# Designing a nanobody against AF_1994

The target is AF_1994, an uncharacterized *Archaeoglobus fulgidus* protein, or possibly one domain of it. The site spans helices, a strand and several loops, mixing hydrophobic and polar residues.

Target sequence: SVTVGHTTVYYTNVPDAKAEVLAGYLQEEFGFTSDTDILLSMSGNEYEVRIPSSYSSPSEVEESFKVYFALLASRVSEEVFFGSPVKLVLVTHQNDELFAVKNQYSFEKAGRVFVYFKGVDREQAFNLANYLESLVGENYDWDVIFEQSEGVYHVVPFVGINDASELTPEMENSYQSMATELEDVLGGDVVVHLVNFEGYEVAAFEG

Starting nanobody: QGQLVESGGGLVQPGGSLRLSCADAGSTFSSYWMAWYRQAPGKERELVARITSGDSTNYADFVKGRFTISRDNAKSTLYLQMNSLKPEDTAMYYCARVRYSGSSFGYDYWGQGTRVTVSA

Modelled complex:
Amino acid sequence: SVTVGHTTVYYTNVPDAKAEVLAGYLQEEFGFTSDTDILLSMSGNEYEVRIPSSYSSPSEVEESFKVYFALLASRVSEEVFFGSPVKLVLVTHQNDELFAVKNQYSFEKAGRVFVYFKGVDREQAFNLANYLESLVGENYDWDVIFEQSEGVYHVVPFVGINDASELTPEMENSYQSMATELEDVLGGDVVVHLVNFEGYEVAAFEG
Amino acid sequence: QGQLVESGGGLVQPGGSLRLSCADAGSTFSSYWMAWYRQAPGKERELVARITSGDSTNYADFVKGRFTISRDNAKSTLYLQMNSLKPEDTAMYYCARVRYSGSSFGYDYWGQGTRVTVSA
């Protein structure tokens, strides 16, 4: 096993160095203050990471956490395992499976703006991340999905409002301007979709 | 990386009031929910209140209308107005940026917290 802070990774069929990187990554990500045991294994070409929690049944897991956990799988794949397939499994303290996800996106970042992308070039994802970081600064945590469908770029920032009733004229103006500017940045038609932390769309802005 | 700094704690009699503050040294366009947590001696850390960037709020059941969470985005500051304090409210109080709601994971904790003591 390997320990970083309060995170201990027990592993089989995985190099020591990758287990150590995973321990450090999860310690930083979750900030565990109690000793936490992570199980890491590889079967075929897929890494499986089992992460314990205080949940006792699947119905206790919030929708917002499921969204977060799915995004985390993509970050772990890219940051720890160089893009390899990853399955994250949320478990009880007794190692009973509650929820599992596999990485769905590639990942780029600028500062703490995190861009999860599919069907677009990594350079475009990097340009998007840099543009967004220029708006909010290097210490602003922002998750953004970025993909292309039917010739249109879809930029999907996660936002801290629950629904459209919380939108202000200032936010509408800002995101409309963003949608318009992104057409130049990305070189095509853009729609910006604001989603809440449960993954529900609250507004959309066409460039 | 921004740092959250809590203040405003202290010693107060039952029925009294305190206003906690949390200064966020980070800036600006927030996509995060903010929250207050507390931890009493020998107990697990628990959510007290949560607020979205659009000022929608959620409170733990034990609050029962006694506390009010608010934020001032211009000052990057989070507040907790605590009224009708009871001895069982004695705890360390922490503010956090909440990446995703309600989980046992994903909370960022900054600073050392601020102590609230309610004694008869």

All structures and outcomes here are model predictions, so experiments might show different binding. Numbering is sequential along each chain rather than by an antibody scheme. Substitutions are always in the binder, whose recognition loops are CDR1, CDR2 and CDR3.

## Step 1

Problem: The starting design has no reliable pose, so the contacts of its CDR1 residue Phe29 are unknown. What does F29Y do?

Solution: It is far superior by the score and becomes the running best. Tyr29 nestles among target Leu135, Val136, Trp142, Ser174, Tyr175 and Met178, and its backbone hydrogen-bonds to Tyr175. This largely hydrophobic pocket plausibly suits a ring, but the contacts do not explain the hydroxyl's advantage.

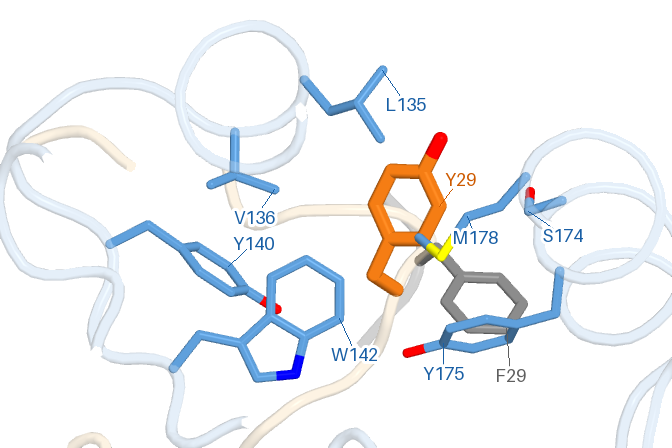
F29Y, with the old side chain (gray) overlaid on the new (orange) amid target residues (blue) including Trp142 and Tyr175. The close-ups each come from a single predicted structure, whose polar contacts are dashed; the text counts only contacts that most of the models share.

## Step 2

Problem: In CDR1, Tyr29 fills the pocket, Ser30 contacts target Gly160 and Met171, and Trp33 rests on target Gly160 and Phe197. How does Y29F+S30T+W33Y compare?

Solution: It scores about the same and is not kept. Phe29 stays in the pocket and Tyr33 hydrogen-bonds to target Asn162, but Thr30 loses Met171 and binder Ser56 loses its backbone bond to target Glu166. Gains and losses may cancel.

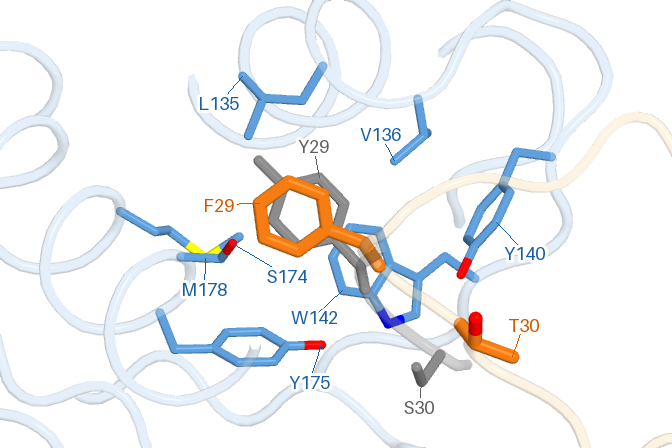
Y29F+S30T near target Tyr140, Trp142 and Tyr175.

## Step 3

Problem: Phe105 in CDR3 lies against target Phe30, Phe32, Ser53, Phe65 and Leu90. What if it changes along with the two CDR1 rings, in Y29F+W33Y+F105I?

Solution: By the score, the result is far inferior. No dependable pose remains. Isoleucine may cover this aromatic patch poorly, though Y29F could also be responsible.

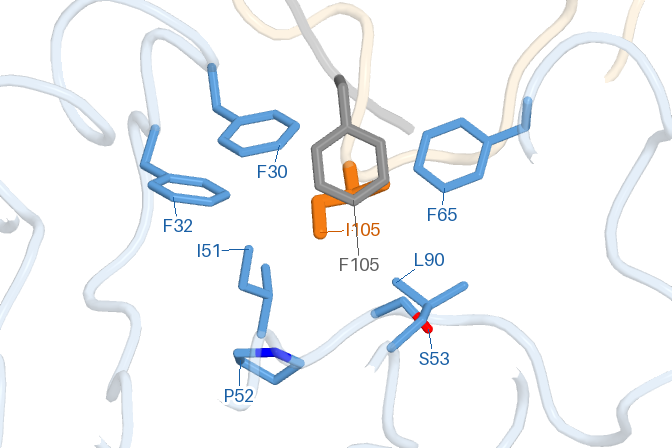
F105I beside target Phe30, Phe32 and Phe65.

## Step 4

Problem: What does W33Y do alone, replacing the large ring over target Gly160 and Phe197?

Solution: The design is superior by the score and is carried forward. Tyr33 keeps both contacts and hydrogen-bonds to target Asn162. Tyrosine likely suits this spot by offering both a flat surface and a polar tip.

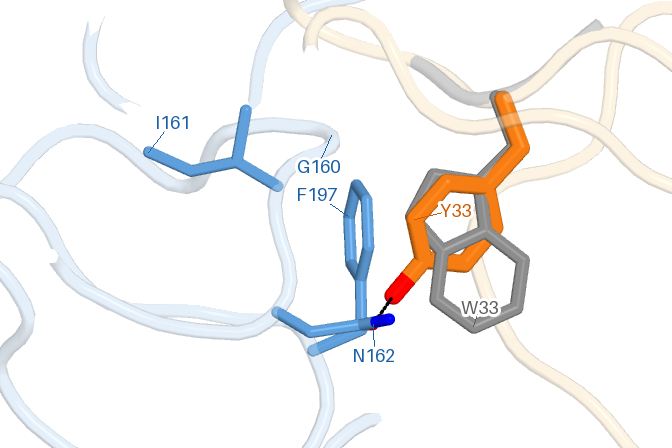
W33Y with target Gly160, Asn162 and Phe197.

## Step 5

Problem: In CDR2, Ser53 pairs backbones with target Gly160, while Gly54 grazes target Ile161 and Glu166. How does S53L+G54L fare?

Solution: It proves far inferior by the score. The binder can no longer be placed reliably. Two leucines may crowd this close approach, or the loop may need glycine's flexibility.

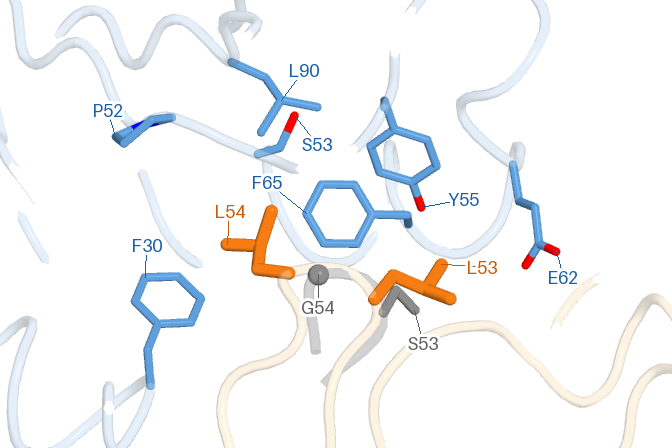
S53L+G54L, with the old binder overlaid on the new pose and target Phe30, Tyr55 and Phe65 drawn.

## Step 6

Problem: Ser27 in CDR1 touches target Tyr140, and Tyr29 occupies the pocket. What follows from S27F+Y29F?

Solution: This pair is inferior by the score. Phe29 preserves the pocket contacts and binder Arg97 gains a bond to target Asn139, but Phe27 finds no lasting partner. Losing either the Tyr140 contact or the Tyr29 hydroxyl could account for the drop.

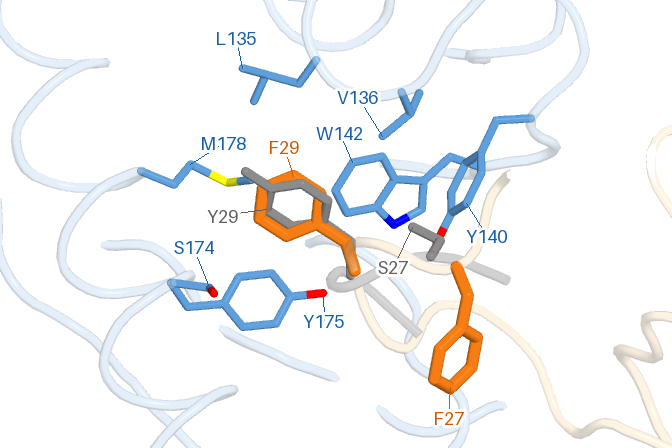
S27F+Y29F near target Tyr140 and Trp142.

## Step 7

Problem: Thr52 in CDR2 hydrogen-bonds to target Glu166. What happens when it and the pocket residue are trimmed in Y29F+T52S?

Solution: The variant is far inferior by the score, and its pose is uncertain. Threonine's methyl may orient its hydroxyl toward the acid, but that effect cannot be separated from Y29F.

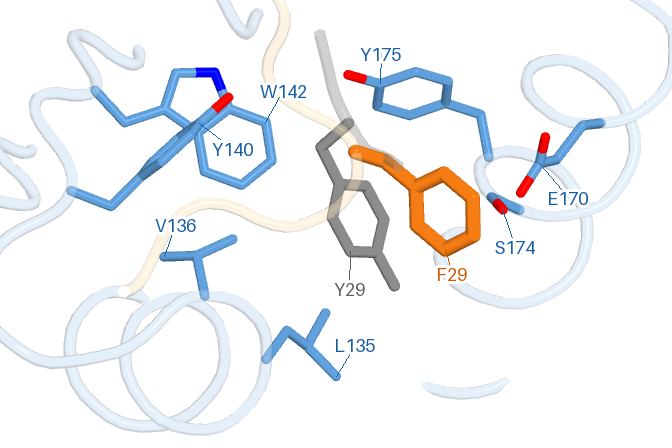
Y29F with target Trp142, Glu170 and Tyr175.

## Step 8

Problem: Gly106 in CDR3 only brushes target Phe30. How does Y29F+G106P, which also alters the pocket residue, perform?

Solution: By the score it is far inferior. Phe29 holds the pocket, but the pose shifts and Pro106 makes no persistent contact. Proline's restricted backbone may distort CDR3, with Y29F possibly contributing.

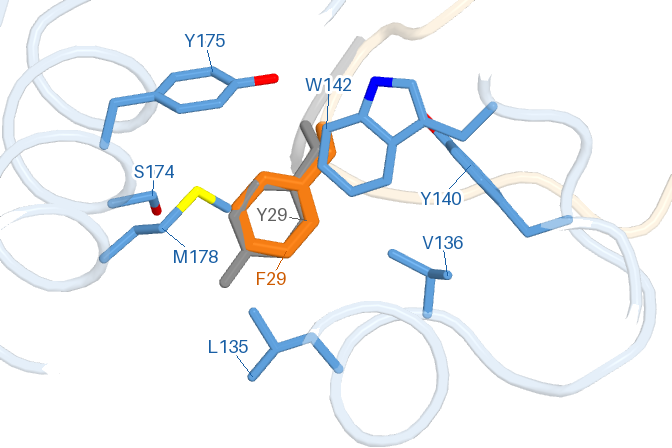
Y29F among target Leu135, Trp142 and Met178.

## Step 9

Problem: In CDR1, Ser27 touches target Tyr140 and Thr28 touches target Glu170. In CDR3, the Ser101 backbone bonds to target Ser64. What does S27D+T28P+S101P bring?

Solution: Superior by the score, it becomes the running best. Asp27 hydrogen-bonds to Tyr140, Pro28 leans on that same ring, and Pro101 keeps its bond while reaching target Phe197. Binder Tyr29 gains a backbone bond to Tyr140, and binder Tyr32 gains contacts with target Asp141. The prolines may stiffen both loops in suitable shapes, though no single substitution can be credited.

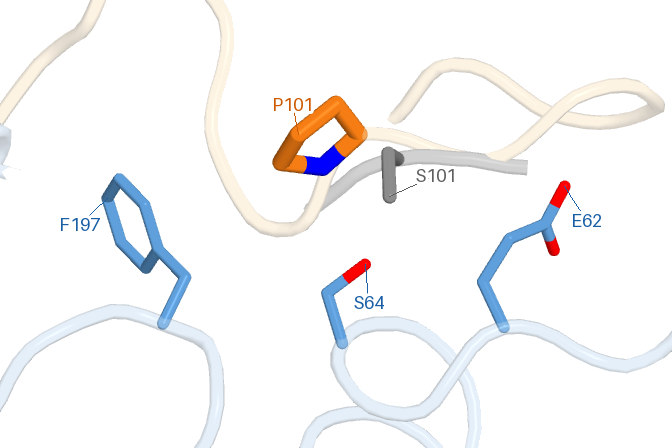
S101P with target Glu62, Ser64 and Phe197.

## Step 10

Problem: Binder Asp27, Pro28 and Tyr29 all engage target Tyr140. What is the effect of D27S+P28T+Y29F?

Solution: Restoring the original CDR1 is far inferior by the score. No convincing pose emerges, suggesting that binder Tyr33 and Pro101 cannot compensate.

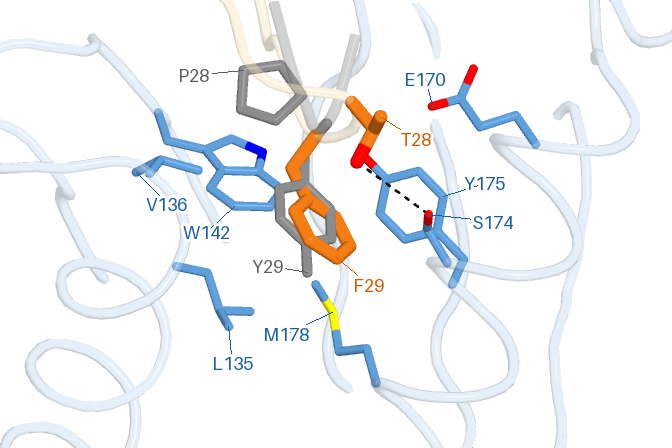
P28T+Y29F near target Trp142, Glu170 and Tyr175.

## Step 11

Problem: Tyr107 in CDR3 scarcely reaches target Glu29. How does Y107T compare?

Solution: The score is essentially unchanged, and the running best stands. Thr107 has no regular partner, and a few contacts rearrange elsewhere. The ring probably contributes little.

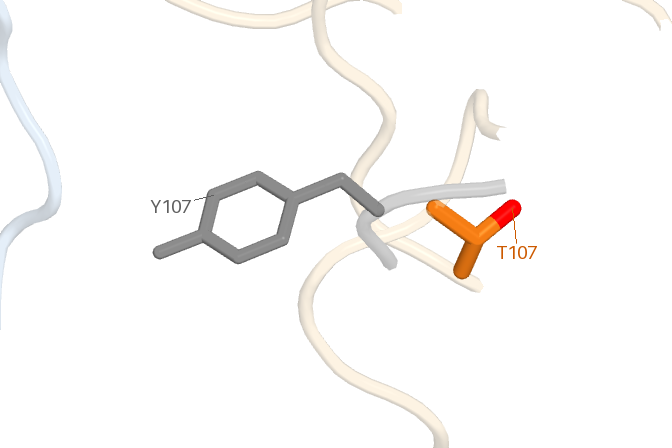
Y107T, with the old binder overlaid on the new pose and no target residue close enough to draw.

## Step 12

Problem: In CDR3, Ser103 hydrogen-bonds to target Glu62, and Ser104 skims target Ser54 and Tyr55. What if they change with the pocket residue, in Y29F+S103D+S104R?

Solution: The design roughly ties and is set aside. Phe29 retains the pocket contacts. Arg104 meets target Phe65 and Tyr68, while binder Phe105 loses Phe65. Asp103 gains Tyr55 but sits near the similarly negative Glu62, so repulsion may offset the gains.

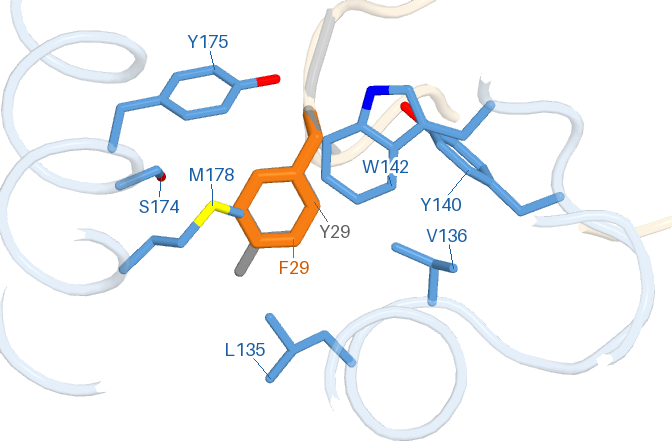
Y29F beside target Tyr140, Trp142 and Tyr175.

## Step 13

Problem: In CDR3, Val98 lightly touches target Phe197, as Tyr107 does target Glu29, while Tyr29 sits in the pocket. Where does Y29F+V98I+Y107T land?

Solution: It comes out about level, leaving the running best in place. Ile98 remains marginal, Thr107 lacks a stable contact, and Phe29 keeps the pocket except for target Met178. Both CDR3 positions appear peripheral.

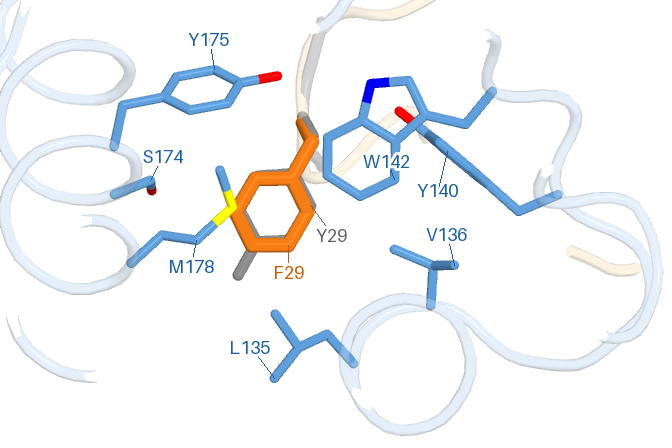
Y29F with target Trp142, Tyr175 and Met178.

## Step 14

Problem: Binder Tyr29 holds the pocket, Ser104 skims target Ser54 and Tyr55, and Gly106 now has no consistent contact. What does Y29F+S104R+G106T do?

Solution: The score hardly moves, and the variant is not kept. Phe29 preserves the pocket contacts, Arg104 bonds to Ser54 and Tyr55 and forms a salt bridge with target Glu60, and Thr106 bonds to the backbone of target Glu29 and Phe30. However, binder Tyr100 loses packing against target Val67 and Asp143, and binder Ser30 loses its bond to target Tyr140, perhaps cancelling the benefit.

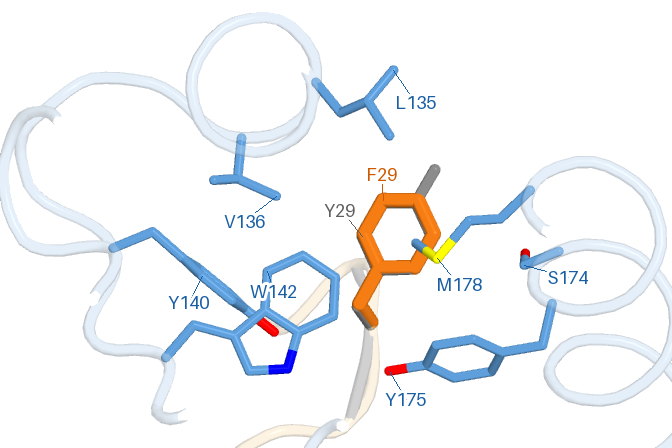
Y29F among target Val136, Tyr140 and Trp142.

## The final design

The overall best comes from step 9 and carries S27D+T28P+F29Y+W33Y+S101P. It is far superior to the start by the score, with a moderately confident predicted interface.

Final sequence: QGQLVESGGGLVQPGGSLRLSCADAGDPYSSYYMAWYRQAPGKERELVARITSGDSTNYADFVKGRFTISRDNAKSTLYLQMNSLKPEDTAMYYCARVRYPGSSFGYDYWGQGTRVTVSA

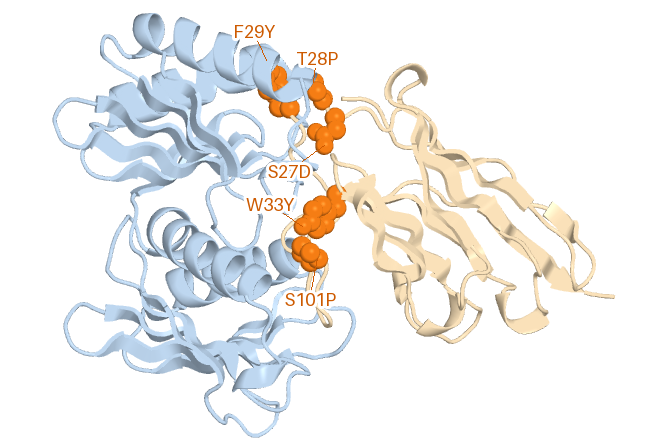
The final complex, with the target pale blue, the binder pale orange and substituted side chains as orange spheres.

## What this target wants

The predictions favor an aromatic ring at binder position 29, in the pocket around target Trp142 and Tyr175. Tyrosine is the safer choice: phenylalanine sometimes ties when other substitutions accompany it, but loses the only isolated comparison. They also favor Tyr33, which reaches target Asn162, and Asp27, Pro28 and Pro101 as a set.

Small polar residues supply hydrogen bonds in the model: binder Ser30 and Ser31 to target Tyr140, Ser53 to target Gly160, and Thr52 and Ser56 to target Glu166. In CDR3, Phe105 covers target Phe30 and Phe65. Binder Tyr100 spans a largely hydrophobic surface and Arg99 pairs with target Asp143, though neither is tested by substitution.

The predictions discourage bulk at binder positions 53 and 54 together. S27F, T52S, F105I and G106P are also suspect, although each appears only alongside Y29F. Extra contacts around positions 103 to 106 do not by themselves ensure stronger predicted binding.